Researcher: Which surface does this antibody Fv cover on its target, the DUF3572 domain-containing protein from Devosiaceae?

The target sequence is: MGSALHLRDTLENNAQSLADLCLGYLAENPEELARFMDHAGYDPAALRGAVGSRHLATGLIDYFASNETILLALCANAGIRPEEFMRVWQRLNPAG

The starting Fv is: VH: EVQLVQSGAEVKKPGSSVKVSCKASGGNFLFDHFSWVRQAPGQGLEWMGGIFPILRHINYAQKFQGRVTITADESTSTAYMELSSLRSEDTAVYYCARIAQDDTNELSWGQGTLVTVSS VL: NFMLTQPHSVSESPGKTVTISCTRSSGNIGSSFIYWYQQRPGSAPTTVIYRDTYRQSGVPDRFSGSIDSSSNSASLTISGLKTEDEADYYCQSWKILEGPGVFGGGTKLTVL

In silico complex, binder last:
């Protein structure tokens, strides 16, 4: 079950789709998952409660956007262009 | 060093349930992934489902949807698979398999649990 | 929803090289990871290759895994065959969080 980012969808749908891809990457890379949790301040219980939330989705997208190595790996694995990812990130962070 | 120790063999009657345990040592249980795979006598390997404990994310093979329940107990580092409404066709060796964080995502197998369903 | 097809059996002489194929019926072989398992009679499987091409610890470097997108298949190659390599070999396609772990039907390797 792979899906590409669909640029015609709403920002919220695209953000959730990217967050799901990020979480899938972290599930396959558990040392990086631990690093994300430390960075974002999640313990296991908090992470479970946050799955599907807008807050976690934004945090995941920010984390990958600020780390080019894993961003490029995620995009290559998911078959999306880094530019598409960054467009969603920019729309979530318009002041920047 | 990752080790998986499964519960012992069981003999069950049709219509009953069985719950197989898989005790993990080594690695970090919450970050590991656990799959359940079975093998009927003389047959190949068949995936039943899996669990990612940190997210409590569970996938079931469609064939077993409704009859299988997969759980994880973090306090004992033990994964469980329960199969209900047993039939003679469920006679098989049941394996757990684990992808452990303490190595480069290597996959280790438990020793297997023979479940025999007979009247 | 797809199948992985393996040859039922392969055979080759000691010292030679054998390749066991694993062909995906629909969707791209590269959309998930391929694992290869070895199983001797009466024993639990052991992992040979994980995540397409990486050898499990303790597996000799004469075992290798590869992906061929053009034929939509994965391959396990065993060079320098030894009689101890005689076993059943299974491929599996799956990805954590992404759905079913599909197994191939298995290949019986005979070393003559």
């Amino acid at each position: 079950m792979g899906s590409a980012l669909h640029l015609r969808d709403t920002l919220e749908n695209n953000a959730q789709s990217l967050a799901d891809l990020c979480l899938g990457y972290l599930a396959e890379n558990p040392e990086e998952l631990a690093r994300f949790m430390d960075h974002a301040g999640y313990d296991p219980a908090a992470l479970r409660g946050a799955v599907g939330s807008r807050h976690l989705a934004t945090g995941l997208i920010d984390y990958f956007a600020s780390n080019e190595t894993i961003l490029l790996a995620l995009c290559a694995n998911a078959g999306i262009r880094p530019e598409e990812f960054m467009r969603v990130w920019q729309r979530l962070n318009p002041a920047g | 060093e990752v080790q998986l120790v499964q519960s012992g063999a069981e003999v069950k009657k049709p219509g009953s349930s069985v719950k197989v345990s898989c005790k993990a040592s080594g690695g970090n249980f919450l970050f590991d992934h656990f799959s359940w795979v079975r093998q009927a006598p003389g047959q190949g390997l068949e995936w039943m489902g899996g669990i990612f404990p940190i997210l409590r994310h569970i996938n079931y093979a469609q064939k077993f949807q409704g009859r299988v329940t997969i759980t994880a107990d973090e306090s004992t580092s033990t994964a469980y698979m329960e199969l209900s409404s047993l039939r003679s066709e469920d006679t098989a060796v049941y394996y757990c398999a684990r992808i452990a964080q303490d190595d480069t995502n290597e996959l280790s197998w438990g020793q297997g649990t023979l479940v025999t369903v007979s009247s | 929803n797809f199948m992985l097809t393996q040859p039922h059996s392969v055979s080759e002489s000691p010292g030679k090289t054998v390749t066991i194929s694993c062909t995906r019926s629909s969707g791209n072989i590269g959309s998930s990871f391929i694992y290869w398992y070895q199983q001797r009679p009466g024993s639990a499987p052991t992992t040979v290759i994980y995540r397409d091409t990486y050898r499990q610890s303790g597996v000799p470097d004469r075992f290798s895994g590869s992906i061929d997108s053009s034929s939509n298949s994965a391959s396990l190659t065993i060079s320098g065959l030894k009689t101890e390599d005689e076993a059943d070999y299974y491929c599996q396609s799956w990805k954590i969080l992404e759905g079913p772990g599909v197994f191939g039907g298995g290949t019986k390797l005979t070393v003559l």

Modeller: It covers a mostly helical surface with nonpolar side chains, glutamates and an arginine. All structures and binding outcomes here come from prediction, not measurement. HC and LC mark the binder's heavy and light chains, each numbered sequentially rather than by an antibody scheme. Each step is compared with the parent sequence, the best design so far.

Researcher: HC Leu55, in CDR-H2, rests against target Leu23 and Leu47. How does the HC L55D variant bind compared with the parent sequence?

Modeller: It is predicted to bind more weakly, so leucine stays. No reliable pose emerges, but a charged aspartate is probably a poor partner for two nonpolar side chains.

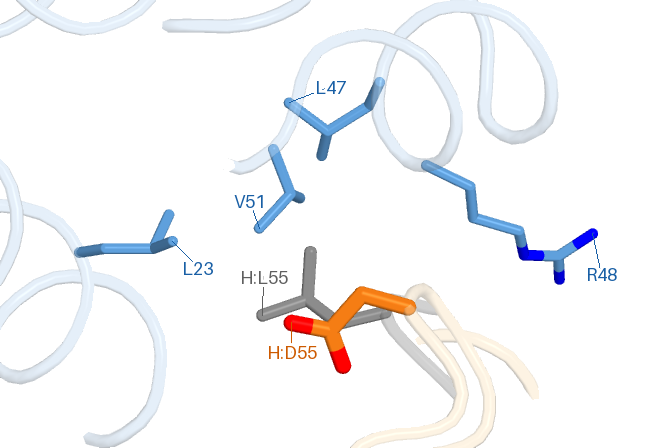
HC L55D overlaid on the parent's pose, with the old side chain gray, the new one orange, and target Leu23, Leu47, Arg48 and Val51 blue. The close-ups each come from a single predicted structure, whose polar contacts are dashed; the description keeps to bonds found in a majority of the models.

Researcher: In which direction does HC L55E, replacing that same leucine, push binding?

Modeller: Sharply downward, in the prediction. Its placement is also uncertain. Glutamate is longer than aspartate, but presumably still brings charge to a hydrophobic patch.

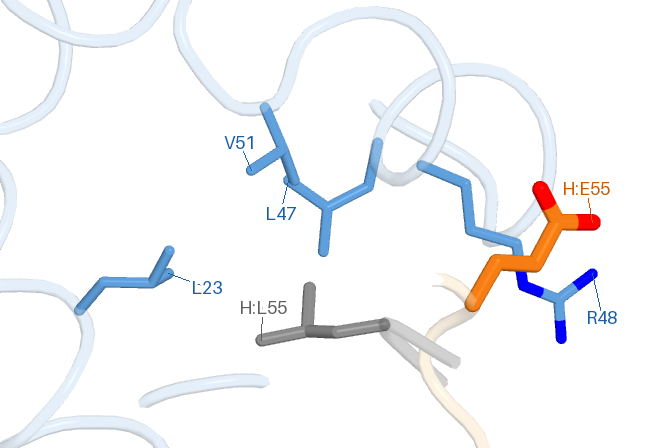
HC L55E overlaid on the parent's pose, with target Leu23, Leu47, Arg48 and Val51.

Researcher: The backbone of HC Pro53 hydrogen-bonds to target Arg48. Should I worry about HC P53Y?

Modeller: Yes, binding is predicted to worsen greatly. There is no dependable pose to inspect. Proline restricts the backbone, so it may hold CDR-H2 in a shape that bulky tyrosine does not support.

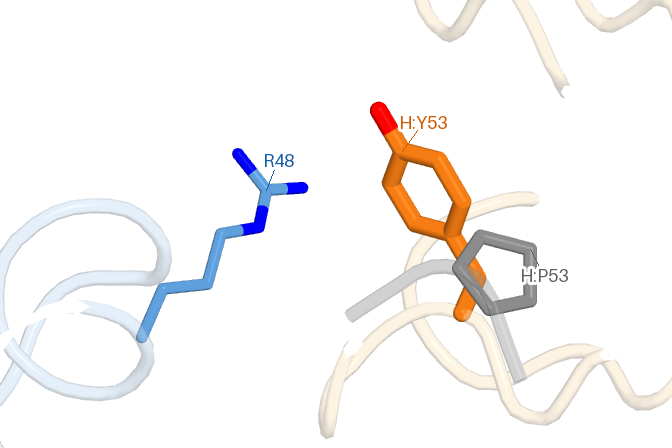
HC P53Y overlaid on the parent's pose, with target Arg48.

Researcher: HC Asp103, in CDR-H3, makes no lasting target contact. Does HC D103G favour binding or disfavour it?

Modeller: It favours predicted binding and joins the parent sequence. Glycine just grazes target Glu31. Removing a negative charge near that glutamate may ease repulsion, and glycine may also let the loop settle more comfortably.

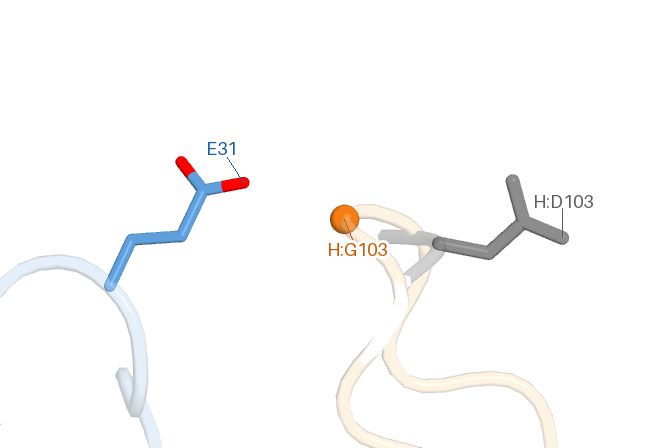
HC D103G with target Glu31.

Researcher: HC Gln101, in the same loop, lies against target Pro30. Would you estimate that HC Q101S improves, impairs or maintains binding?

Modeller: It likely improves binding, by the prediction, and is carried forward. Serine still lies against target Pro30, so the contacts don't explain the gain. A shorter side chain may simply be easier to accommodate.

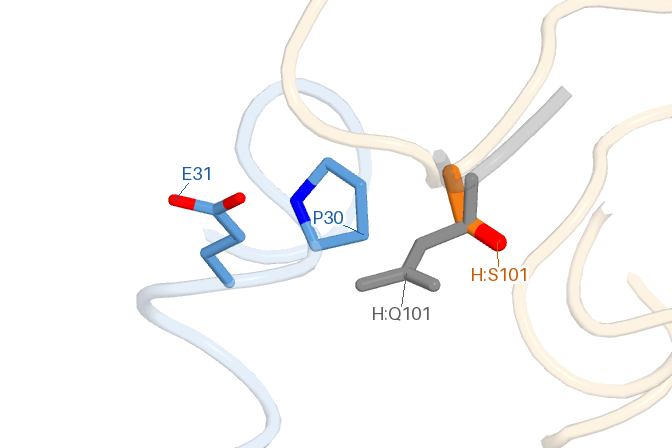
HC Q101S with target Pro30 and Glu31.

Researcher: LC Phe33, in CDR-L1, presses against target Glu28. How does LC F33R compare with the parent sequence?

Modeller: Its modelled binding is weaker. Arginine only brushes Glu28, despite their opposite charges. Elsewhere, HC His33 gains a hydrogen bond to the backbone of target Ala27 and HC Ile54 meets target Leu47, while LC Ile96 loses touch with Ala27. The ring's packing seems more useful here than a positive charge.

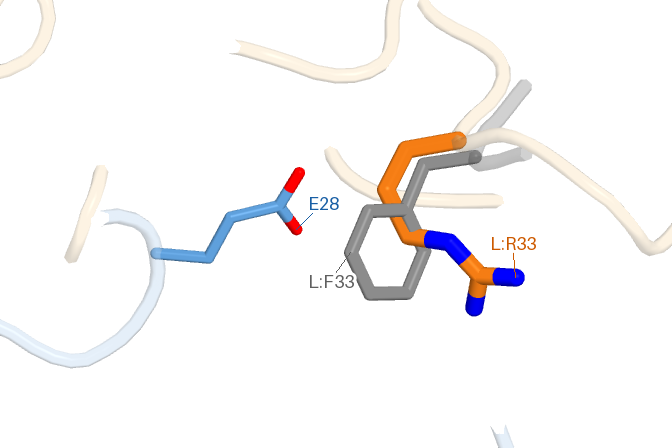
LC F33R with target Glu28.

Researcher: LC Ile96, in CDR-L3, contacts target Ala27 and Glu28, and its backbone hydrogen-bonds to the latter. Which way does LC I96Y move binding?

Modeller: Far downward, as computed. Tyrosine stays against Glu28 but loses both the hydrogen bond and the Ala27 contact, although HC His33 gains a bond to that alanine's backbone. The larger ring probably disturbs the loop's close fit.

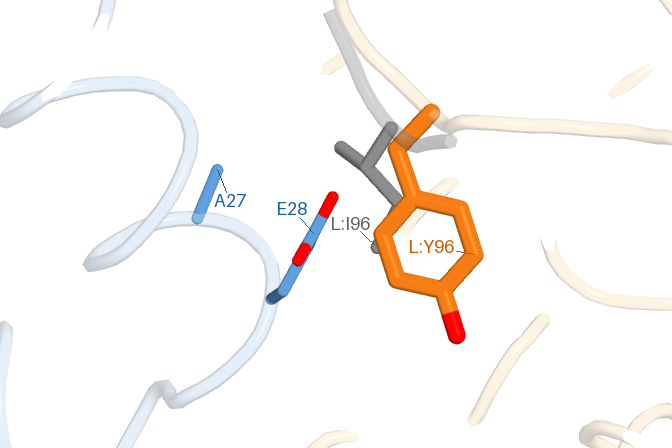
LC I96Y with target Ala27 and Glu28.

Researcher: HC Asp102 only skims target Glu31. Is HC D102R cause for concern?

Modeller: Yes, binding is expected to worsen. Arginine finds no consistent target contact, though HC Asn105 gains a hydrogen bond to the backbone of target Glu28. Reversing the charge produces no salt bridge, and the contacts leave the decline unexplained.

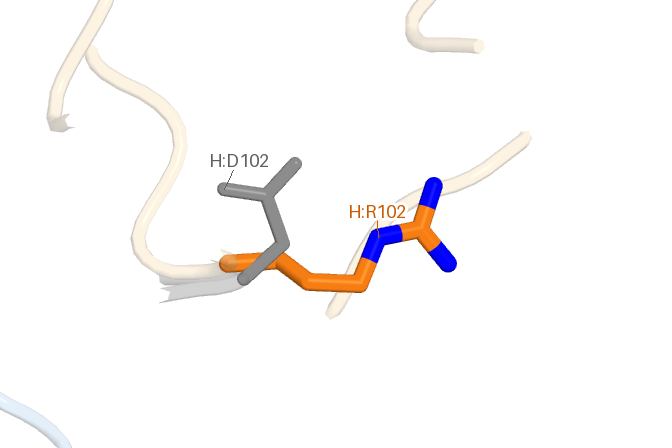
HC D102R, with no target residue near enough to be drawn.

Researcher: LC Tyr35, in CDR-L1, has no regular contact with the target. Is LC Y35H favourable or unfavourable?

Modeller: Unfavourable for predicted binding. Histidine makes no regular contact either, so the cause may be indirect, perhaps poorer support for neighbouring loops.

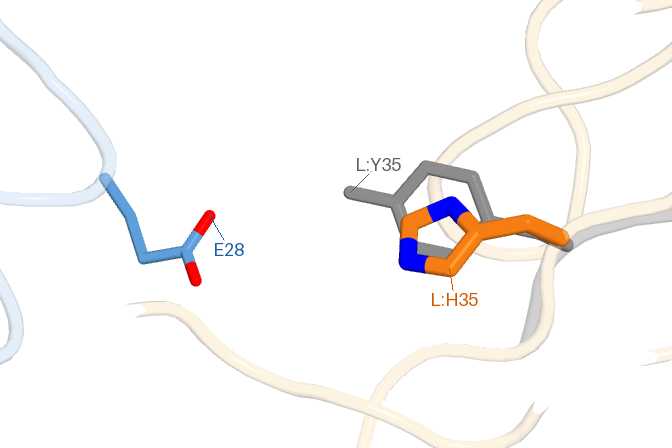
LC Y35H with target Glu28.

Researcher: LC Leu97, in CDR-L3, sits against target Leu23 and Ala27. What is your estimate for LC L97S?

Modeller: It is expected to impair binding severely. Serine exchanges that packing for a hydrogen bond from its backbone to target Glu28. LC Phe33 loses its packing against Glu28, and LC Ile96 its contact with Ala27. New hydrogen bonds link HC His33 to target Ala27 and HC Gly103 to target Glu31, but they apparently cannot replace the nonpolar fit.

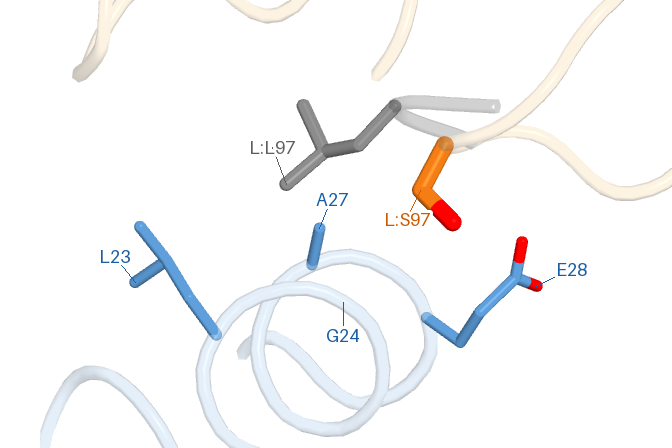
LC L97S with target Leu23, Gly24, Ala27 and Glu28.

Researcher: HC Phe31, in CDR-H1, nestles among target Pro30, Leu33, Ala34 and Met37. How does the HC F31W variant bind?

Modeller: Much more weakly than the parent sequence, the prediction says. It yields no trustworthy pose. Tryptophan is also aromatic, so the likely difficulty is fitting its larger ring system into a space that suits phenylalanine.

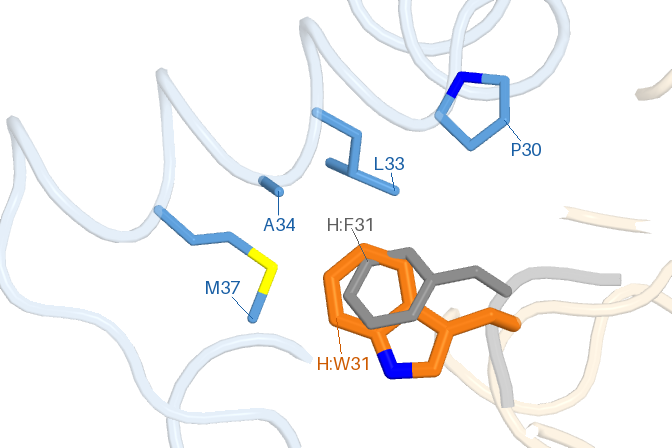
HC F31W with target Pro30, Leu33, Ala34 and Met37.

Researcher: HC Gly103 lightly touches target Glu31. In which direction does HC G103E push binding?

Modeller: Steeply downward, as modelled. The new glutamate puts its negative charge close to Glu31. Repulsion is the likely reason, which agrees with the earlier benefit of removing aspartate here.

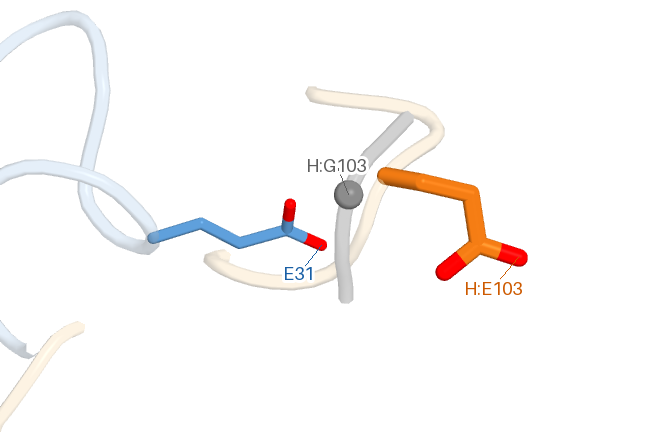
HC G103E with target Glu31.

Researcher: HC Phe52, in CDR-H2, leans on target Ala27 and Leu33. Should HC F52L worry me?

Modeller: No, it seems to leave predicted binding about the same, and the parent sequence keeps phenylalanine. Leucine holds the Ala27 contact and gives up Leu33, which HC Ile54 picks up. That neighbour may compensate for the smaller side chain.

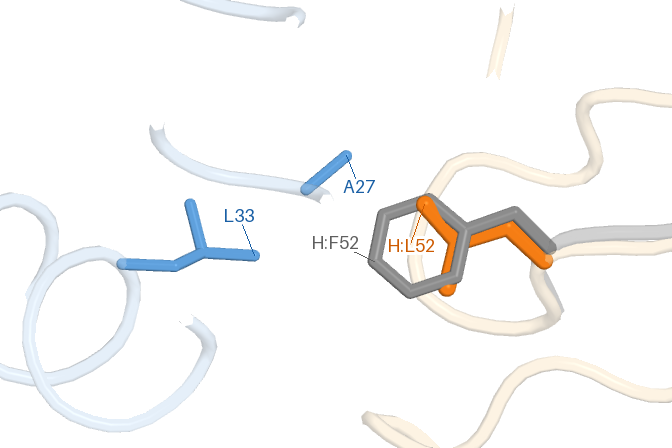
HC F52L with target Ala27 and Leu33.

Researcher: Returning to HC Gly103 and its faint contact with target Glu31, does HC G103A favour binding or disfavour it?

Modeller: It disfavours computed binding. Alanine touches Glu31 just as faintly and is uncharged, so repulsion cannot be the whole story at this position. Glycine's small size or backbone freedom probably matters too.

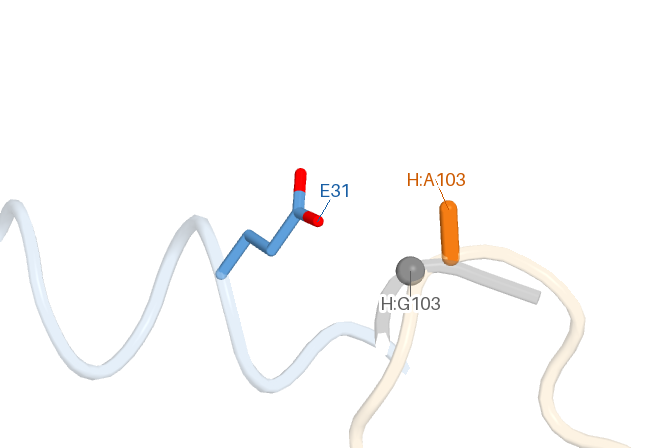
HC G103A with target Glu31.

Researcher: HC L55Q replaces the leucine lying against target Leu23 and Leu47. Does it improve, impair or maintain binding?

Modeller: It is predicted to impair binding greatly, and no pose is convincing. Glutamine is neutral, so together with the acidic variants it suggests that losing the hydrophobic side chain is costly even without adding charge.

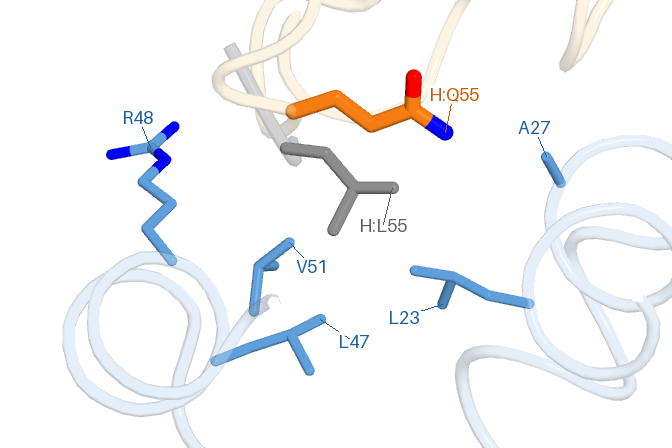
HC L55Q overlaid on the parent's pose, with target Leu23, Ala27, Leu47, Arg48 and Val51.

Researcher: LC Trp94, in CDR-L3, makes no sustained target contact. How does LC W94F compare with the parent sequence?

Modeller: It is predicted to bind more tightly, and the edit is kept. Phenylalanine makes no sustained contact either, so the interface offers no direct explanation. The smaller ring might help position the loop carrying LC Ile96 and Leu97.

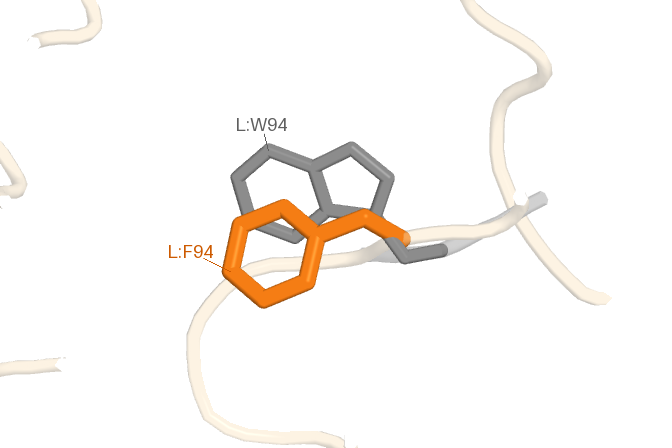
LC W94F, with no target residue near enough to be drawn.

Researcher: In this parent sequence, HC Leu55 still meets target Leu23 and Leu47. Which way does HC L55E push binding now?

Modeller: Strongly downward again in the prediction, so leucine remains. The pose is once more unresolved, and the apparent mismatch between charge and nonpolar surface persists in this background.

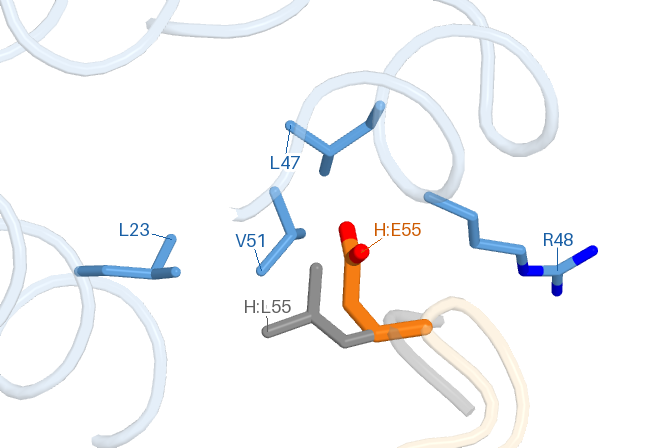
HC L55E overlaid on the current parent's pose, with target Leu23, Leu47, Arg48 and Val51.

Researcher: Which design ranks highest overall?

Modeller: The one carrying HC D103G, HC Q101S and LC W94F. Its predicted binding is far better than the starting design's, and its interface is modelled with confidence.

Its sequence is: VH: EVQLVQSGAEVKKPGSSVKVSCKASGGNFLFDHFSWVRQAPGQGLEWMGGIFPILRHINYAQKFQGRVTITADESTSTAYMELSSLRSEDTAVYYCARIASDGTNELSWGQGTLVTVSS VL: NFMLTQPHSVSESPGKTVTISCTRSSGNIGSSFIYWYQQRPGSAPTTVIYRDTYRQSGVPDRFSGSIDSSSNSASLTISGLKTEDEADYYCQSFKILEGPGVFGGGTKLTVL

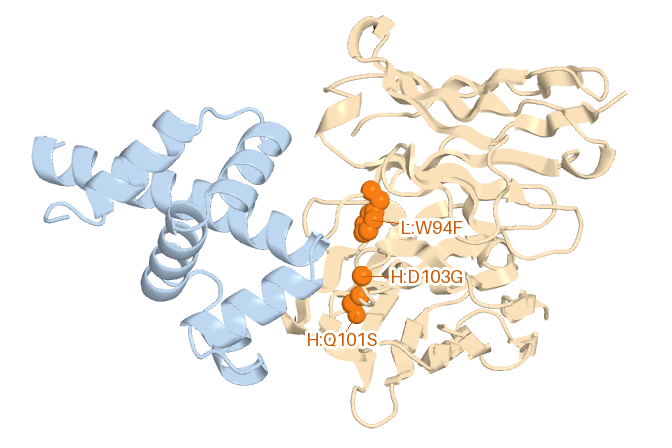
The whole final complex, with the target pale blue, the binder pale orange, and the changes HC Q101S, HC D103G and LC W94F as orange spheres.

Researcher: What does this target want from a binder?

Modeller: The predictions favour well-fitted hydrophobic side chains: HC Phe31 among target Pro30, Leu33, Ala34 and Met37, HC Leu55 against target Leu23 and Leu47, and LC Ile96 and Leu97 around target Ala27. HC position 52 accepts either phenylalanine or leucine.

Two charged target residues provide further attachment. Target Glu28 lies against LC Phe33, Lys95 and Ile96 and forms a salt bridge with LC Arg51. Target Arg48 hydrogen-bonds to the backbones of HC Pro53 and Ile54 and pairs with HC Glu74 in the framework. No step tests either salt bridge directly.

Near target Pro30 and Glu31, the predictions favour small CDR-H3 residues, with serine at HC 101 and glycine at HC 103. They also prefer LC Phe94, LC Tyr35 and HC Asp102 to the alternatives tried, despite little or no direct contact. They argue against polar replacements at HC 55 or LC 97, large rings in place of HC Phe31, HC Pro53 or LC Ile96, negative charge at HC 103, and adding arginine merely because a target glutamate is nearby.